# Mutating a nanobody against the antitoxin HigA

The nanobody covers a mostly helical surface of HigA, a bacterial addiction module antidote protein, where leucines and phenylalanines lie among negatively charged glutamates.

Target sequence: MKHLKNIHPGEVLQEEFLGPMGISVYRLSKETGLSQTRLGQIIKAERNISAETAIKIGRFLNTGPEFWMNLQSLYDIEEAERQHGREVKAIHPYTSVSIAAH

Starting nanobody: EVQLVESGGGVVQPGRSLRLSCAASGFTLSSYSMHWVRQAPGKGLEWIGNIFKKGLLLYNPSLKSLVTISRDDSTNTLYLQMNSLRAEDTAIYYCARAVGYAGGIGGGNFNFDSWGKGTLVTVSS

Modelled complex:
Amino acid sequence: MKHLKNIHPGEVLQEEFLGPMGISVYRLSKETGLSQTRLGQIIKAERNISAETAIKIGRFLNTGPEFWMNLQSLYDIEEAERQHGREVKAIHPYTSVSIAAH
Amino acid sequence: EVQLVESGGGVVQPGRSLRLSCAASGFTLSSYSMHWVRQAPGKGLEWIGNIFKKGLLLYNPSLKSLVTISRDDSTNTLYLQMNSLRAEDTAIYYCARAVGYAGGIGGGNFNFDSWGKGTLVTVSS
């Protein structure tokens, strides 16, 4: 089975935005008001992106907050599946009743 | 002018593998976030995954174990490798170019400015 890397949103922030744009963690901190420590931890995948962080970096980078929150959600879901996949597979899906008429 | 042309679709038996191609012209693939999206008969669009400008890959978690996206910059071609195909994978498969990053990922919130015509994959015994 091929094991694909779970991409933390901090890696997207560093590799797809800050690096190519020439923006340092210091400048991002100054422009957004987020601490360099918080931003450094995010980039190193040691801290998740909160909604506060998402609205601030989303405004500065012109992505909007949903871009960052959706990346975080994808990361969190995959981590949860890795940790709890067997438990989840044991849950039986709810069987809905098809309503053919009103 | 921007063009995206998918190919490689067809009829395939369940359990088999298939690789789709998306030939791009009029722009460089590595300058955009490129996406694969599919639409099963009578269903809405389902996002499969994307490759970012620098090559990072994201996938729909429900499909991640079944698909691999790759890009060949020398031929300006995007690929979708699909394995262990099932009847529910029957769909029209599109490649799409995203405009910026507004609207997010994974939920159909992408702003795509260019789409391919699609290639039909039918999984049947």

Every structure and outcome here reflects how a prediction model sees the interface, and none is a laboratory measurement. Numbering runs sequentially along each chain, without an antibody scheme, and residues belong to the binder unless marked as the target's.

Initially, the binding loop CDR2 gathers around target Glu16, CDR3 reaches target Phe67, and framework Lys64 forms a salt bridge with target Glu78. Each round mutates the template, the best design so far.

## Lys53Asp + Lys54Asn + Gly104Trp

What happens when CDR2 loses two lysines and CDR3 gains a tryptophan? Predicted affinity falls sharply. Both lysines make backbone hydrogen bonds to target Glu16 in the template, whereas the variant has no reliable placement. Aspartate may repel that glutamate, though the other mutations could also matter.

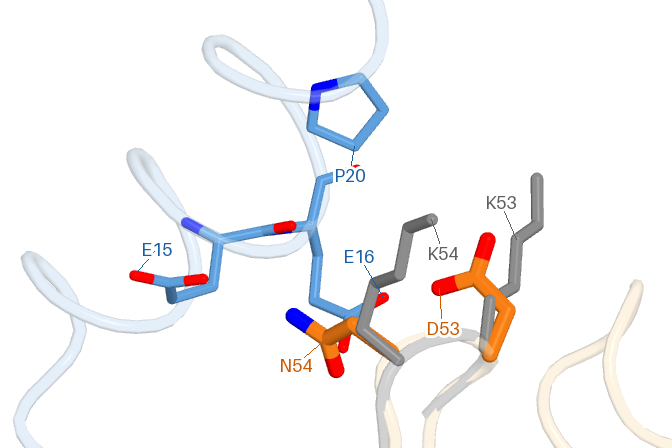
Lys53Asp and Lys54Asn overlaid on the template pose near target Glu15, Glu16 and Pro20, with old side chains gray, new ones orange and target residues blue. The close-ups each come from a single predicted structure, whose polar contacts are dashed; only those that persist from model to model count as bonds in the text.

## Leu57Asp + Tyr101Arg

How do two new charges fare? The variant ranks far lower. Leu57 only grazes target Ile7, but Tyr101 rests against target Phe17, Thr63 and Phe67, a largely nonpolar patch that may suit arginine poorly. The new contacts are uncertain.

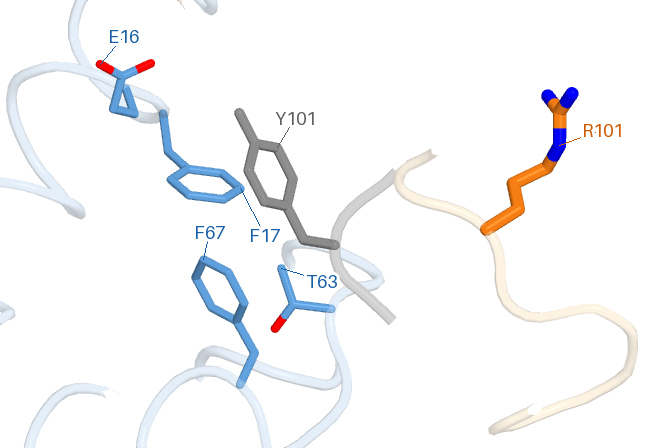
Tyr101Arg overlaid near target Phe17, Thr63 and Phe67.

## Phe52Leu + Tyr59Phe + Tyr101Arg

And that arginine with two nonpolar substitutions? Binding is much less likely, by the model, and no dependable pose emerges. Tyr101 is replaced again, along with Phe52, which meets target Val12, Glu16 and Phe67, and Tyr59, which meets target Leu4. Any could be responsible.

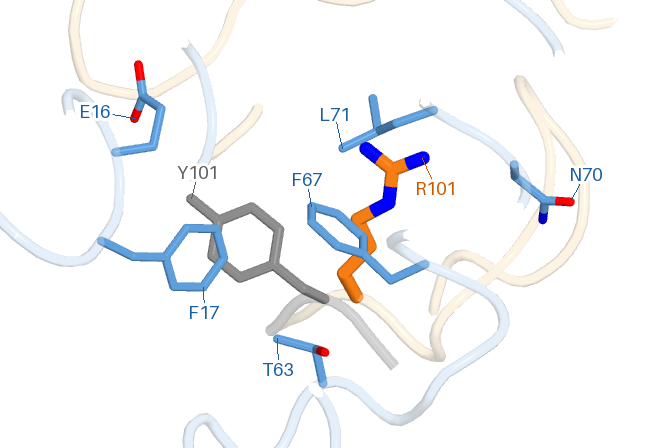
Tyr101Arg overlaid near target Phe17, Phe67 and Leu71.

## Leu57Ile + Tyr101Phe + Gly104Ser

What do conservative mutations do? Predicted affinity decreases steeply, leaving the pose unresolved. Phenylalanine keeps the ring that Tyr101 lays against target Phe17 and Phe67, and the other two positions make little contact, so the contacts offer no clear explanation.

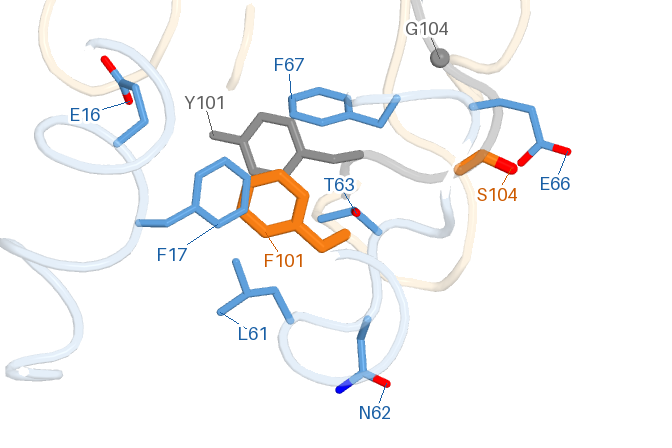
Tyr101Phe and Gly104Ser overlaid near target Phe17, Thr63 and Phe67.

## Ala102Pro + Gly104Pro

Do two prolines in CDR3 matter? The rank is about the same, and the template stays. Position 102 trades a light touch on target Thr63 for packing against target Phe67, while 104 still skims target Asn70. The loop apparently tolerates stiffening here.

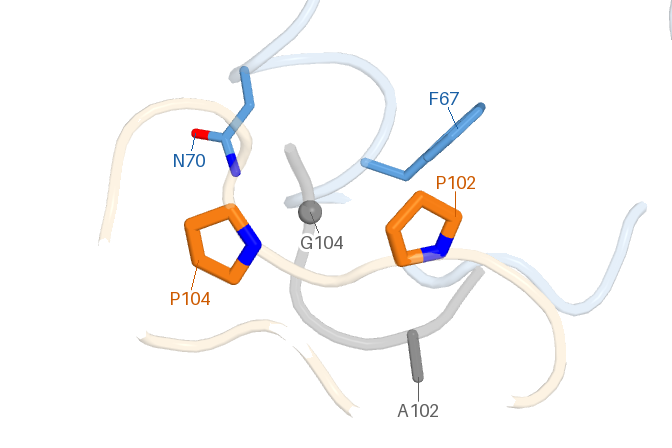
Ala102Pro and Gly104Pro in the new pose beside target Phe67 and Asn70.

## Lys54Leu + Gly55His + Tyr59Phe

How does CDR2 take these three mutations? They are predicted to destabilize the complex greatly, with no trustworthy pose. Lys54 lies against target Glu16 and Pro20, and neighboring Gly55 may allow a backbone turn that histidine disfavors.

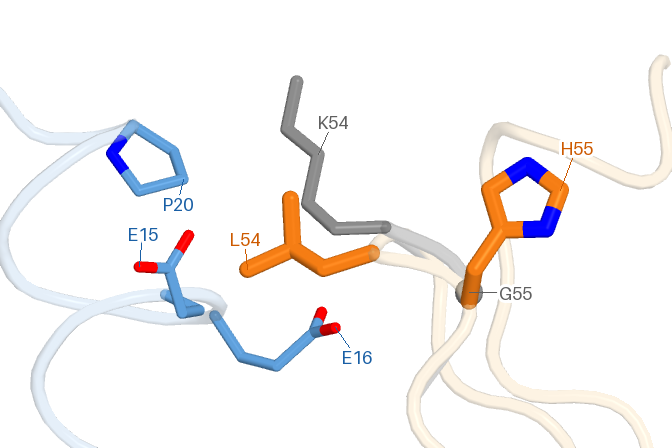
Lys54Leu and Gly55His overlaid near target Glu16 and Pro20.

## Phe52Tyr + Ala102Asn

What about a polar group in each loop? This design ranks far lower and cannot be placed reliably. Tyrosine may bury an unpaired hydroxyl where Phe52 meets target Val12 and Phe67, though the change beside target Thr63 could contribute.

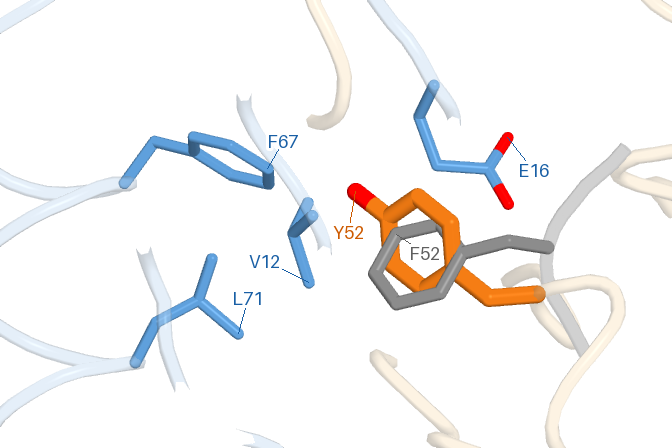
Phe52Tyr with target Val12, Glu16 and Phe67.

## Lys54Arg + Leu58Phe

What if side chains grow but keep their character? Predicted affinity drops heavily, and the pose becomes uncertain. Arginine preserves the charge beside target Glu16, so charge alone is insufficient. Phenylalanine might crowd target Leu71, which Leu58 touches.

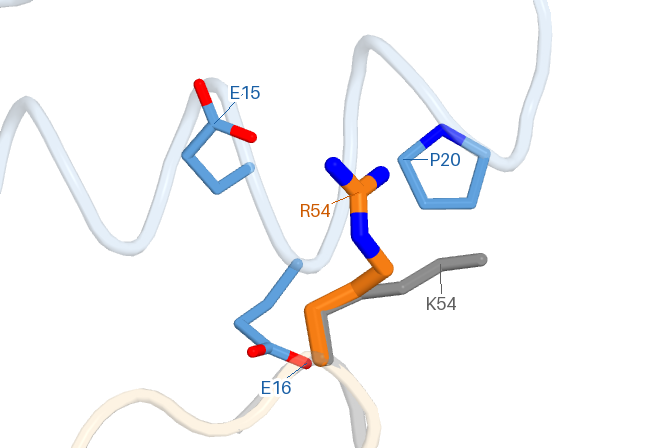
Lys54Arg overlaid near target Glu15, Glu16 and Pro20.

## Lys54Arg + Leu56Val + Leu57Pro

And Arg54 with two leucines replaced? The model finds binding far less likely and settles on no pose. Valine may not span target Glu11, Val12, Glu15 and Glu16 as Leu56 does, and proline may distort the backbone.

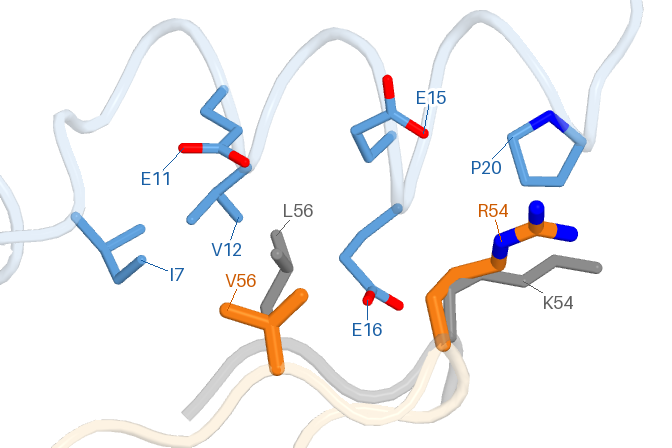
Lys54Arg and Leu56Val overlaid near target Glu11, Val12, Glu15 and Glu16.

## Leu56Arg + Tyr101Trp + Ala102Leu

How do three larger residues fare? The variant ranks lower. Arginine could in principle pair with the target glutamates around Leu56, but no convincing pose supports this. Lost leucine packing or crowding near target Phe67 may explain the decline.

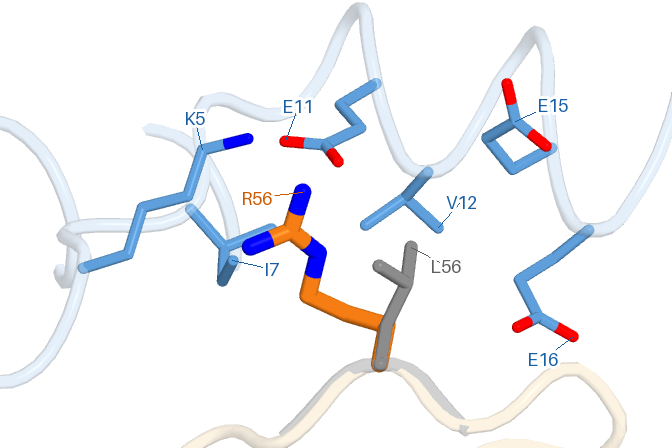
Leu56Arg overlaid near target Glu11, Glu15 and Glu16.

## Gly55Pro + Gly104Asn

What follows from replacing two glycines? Predicted affinity falls a long way, with no clear placement. They only brush target Glu16 and Asn70, respectively, so backbone shape is a likelier cause than lost contact.

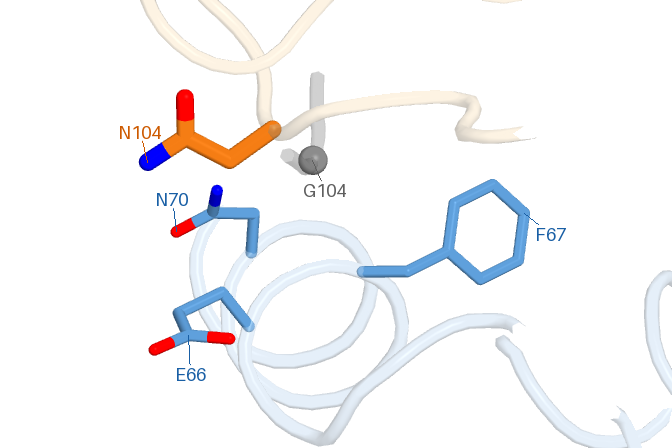
Gly104Asn overlaid near target Glu66, Phe67 and Asn70.

## Phe52Leu + Leu58Met + Ile105Leu

Does exchanging hydrophobic residues make a difference? It is predicted to destabilize the complex severely, and the new contacts are unresolved. All three originals sit near target Phe67 or Leu71, suggesting that shape matters there alongside hydrophobicity.

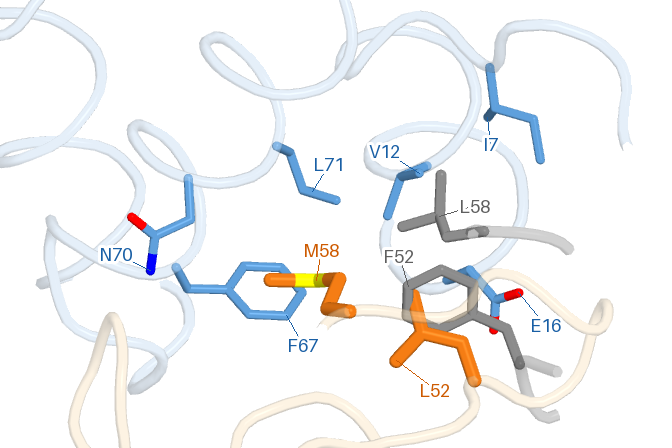
Phe52Leu and Leu58Met with target Val12, Phe67 and Leu71.

## Lys53Pro + Tyr101Leu + Ala102Gly

What comes of a CDR2 proline and smaller CDR3 residues? Predicted affinity rises sharply, and this becomes the template. Pro53 loses the backbone hydrogen bond to target Glu16, Leu101 keeps only target Phe17, and Gly102 grazes target Thr63 and Phe67. Elsewhere, Lys64 gains a backbone hydrogen bond to target Lys2, and Tyr59 leaves target Leu4.

These contacts hardly explain the gain. Proline may hold CDR2 in a useful shape while glycine lets CDR3 settle, but this round separates neither effect.

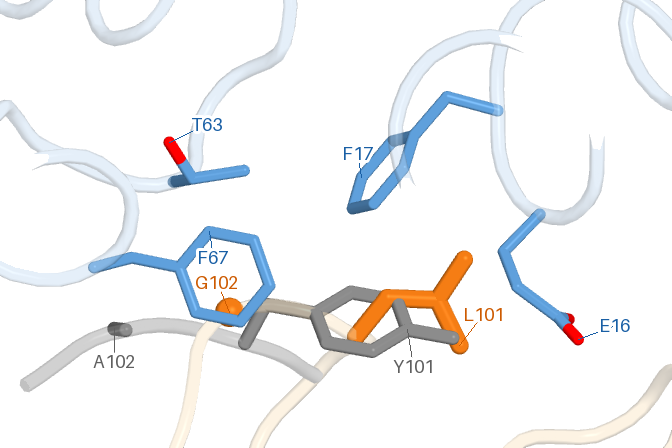
Tyr101Leu and Ala102Gly with target Phe17, Thr63 and Phe67.

## Phe52Tyr + Gly102Met

How does the new template take tyrosine and methionine? The result ranks far lower, without a credible pose. Both designs carrying Tyr52 fare badly, consistent with an unwelcome hydroxyl near target Val12, although methionine could also crowd target Thr63 and Phe67.

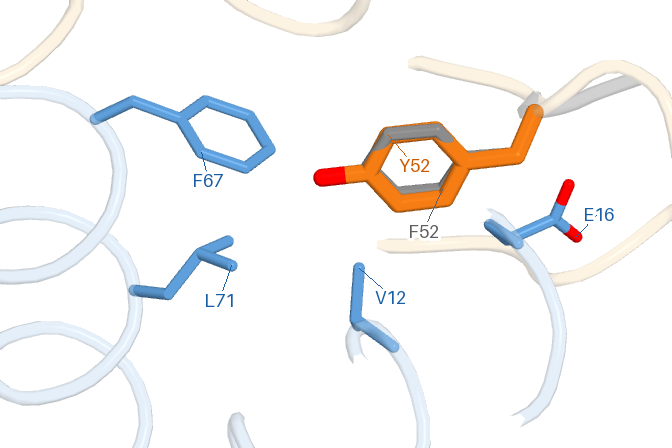
Phe52Tyr overlaid near target Val12, Glu16 and Phe67.

## Pro53Lys + Lys54Phe + Leu101Tyr

What if two reversions accompany a new ring? Predicted affinity is essentially unchanged, so the template stays. Lys53 regains its backbone hydrogen bond to target Glu16, Phe54 keeps the contacts of Lys54, and Tyr101 meets target Thr63 and Phe67 instead of Phe17. The pose shifts, bringing Phe110 against target Phe67 and breaking the bond from Lys64 to target Lys2, so gains and losses may cancel.

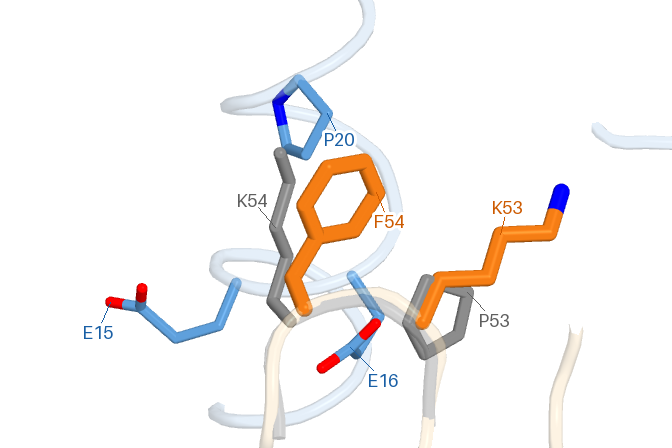
Pro53Lys and Lys54Phe with target Glu16 and Pro20.

## Pro53Lys + Leu57Pro + Leu101Tyr

And those reversions with proline at 57? By the model, binding becomes much less likely and the placement unclear. Leu57 scarcely reaches target Ile7, yet both Pro57 designs fare badly, which suggests backbone disruption without isolating it.

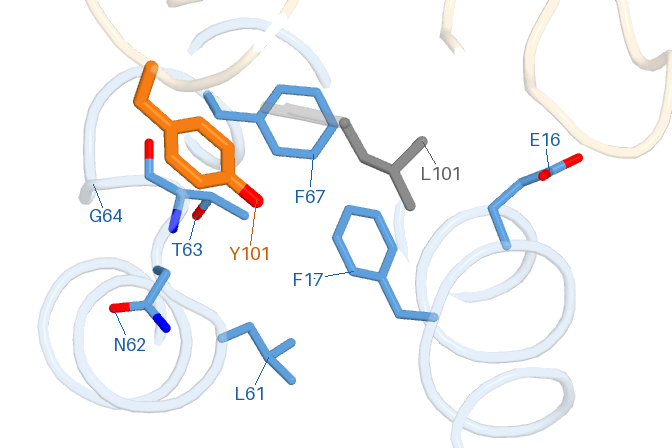
Leu101Tyr overlaid near target Phe17, Thr63 and Phe67.

## Lys54His + Tyr59Trp + Ile105Phe

What do three aromatic substitutions bring? The rank holds about level, and none is carried forward. His54 adds a hydrogen bond to target Glu16, and position 59 moves from target Lys2 to Leu4. Phe105 matches the template's Ile105 at target Phe67, Asn70 and Leu71. Losing the bond from Lys64 to target Lys2 may offset any gain.

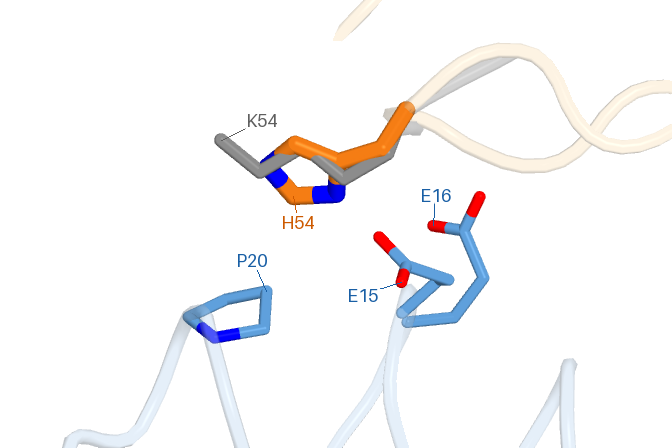
Lys54His with target Glu15, Glu16 and Pro20.

## Tyr59Lys + Gly102Gln

How do long polar side chains fare here? Predicted affinity decreases. Gln102 presses against target Thr63 and Phe67, which glycine only grazes, position 59 shifts from target Lys2 to Leu4, and Lys64 loses its bond to target Lys2. Added contact may not repay the cost of stripping water from polar groups.

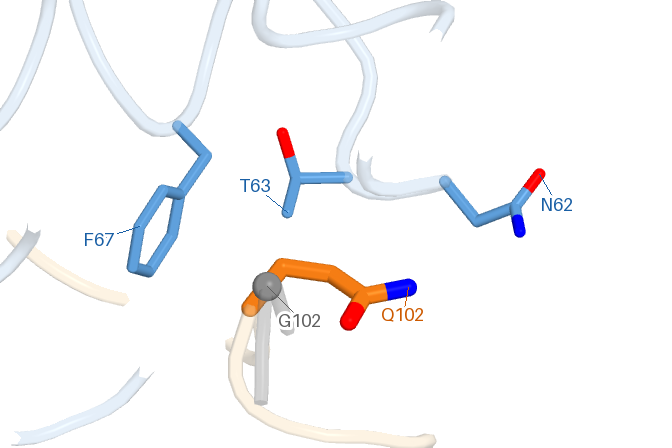
Gly102Gln with target Asn62, Thr63 and Phe67.

## Lys54Phe + Leu101Tyr

What do these rings do with Pro53 retained? Predicted affinity increases, and both are kept. Phe54 preserves the backbone hydrogen bond to target Glu16 and the packing against target Glu16 and Pro20, whose nonpolar ring may suit an aromatic neighbor. Tyr101 extends beyond target Phe17 to Thr63 and Phe67, although backbone bonds to target Lys2 and Asn70 disappear elsewhere.

Neither mutation earns the credit alone. However, the earlier Phe54 design differs only in having Lys53 and merely ties the same template, which supports proline there.

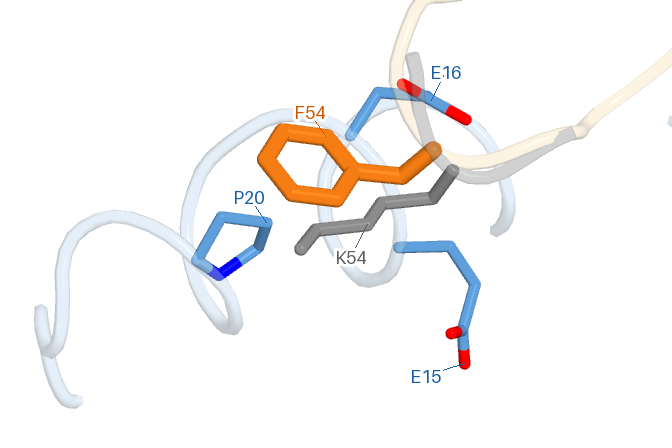
Lys54Phe with target Glu15, Glu16 and Pro20.

## What HigA wants from a binder

The best design overall carries Lys53Pro + Lys54Phe + Ala102Gly. It ranks far higher than the start, with moderate confidence in its predicted interface.

Final nanobody: EVQLVESGGGVVQPGRSLRLSCAASGFTLSSYSMHWVRQAPGKGLEWIGNIFPFGLLLYNPSLKSLVTISRDDSTNTLYLQMNSLRAEDTAIYYCARAVGYGGGIGGGNFNFDSWGKGTLVTVSS

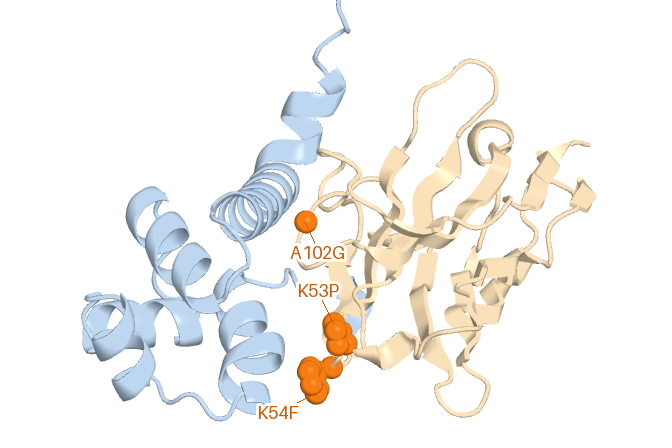
The final complex, with the target pale blue, the binder pale orange and side chains that differ from the start as orange spheres.

The predictions favor a largely nonpolar CDR2 that holds target Glu16 through backbone hydrogen bonds from positions 54 to 56, with no positive charge needed at 53 or 54. Pro53 accompanies Phe54 on target Pro20, while Phe52 and Leu56 cover target Val12. In CDR3, they favor tyrosine at 101 across target Phe17, Thr63 and Phe67, a small residue at 102, and a hydrophobic one at 105 against target Phe67 and Leu71. Trp47, Leu58 and Pro61 cover target Leu74, and positively charged Lys64 pairs with target Glu78.

The model's rankings argue against replacing Phe52, Gly55 or Leu56 through Leu58, and against arginine at 54 or 101 or long side chains at 102. These cautions are tentative, since each comes from mutations made in combination.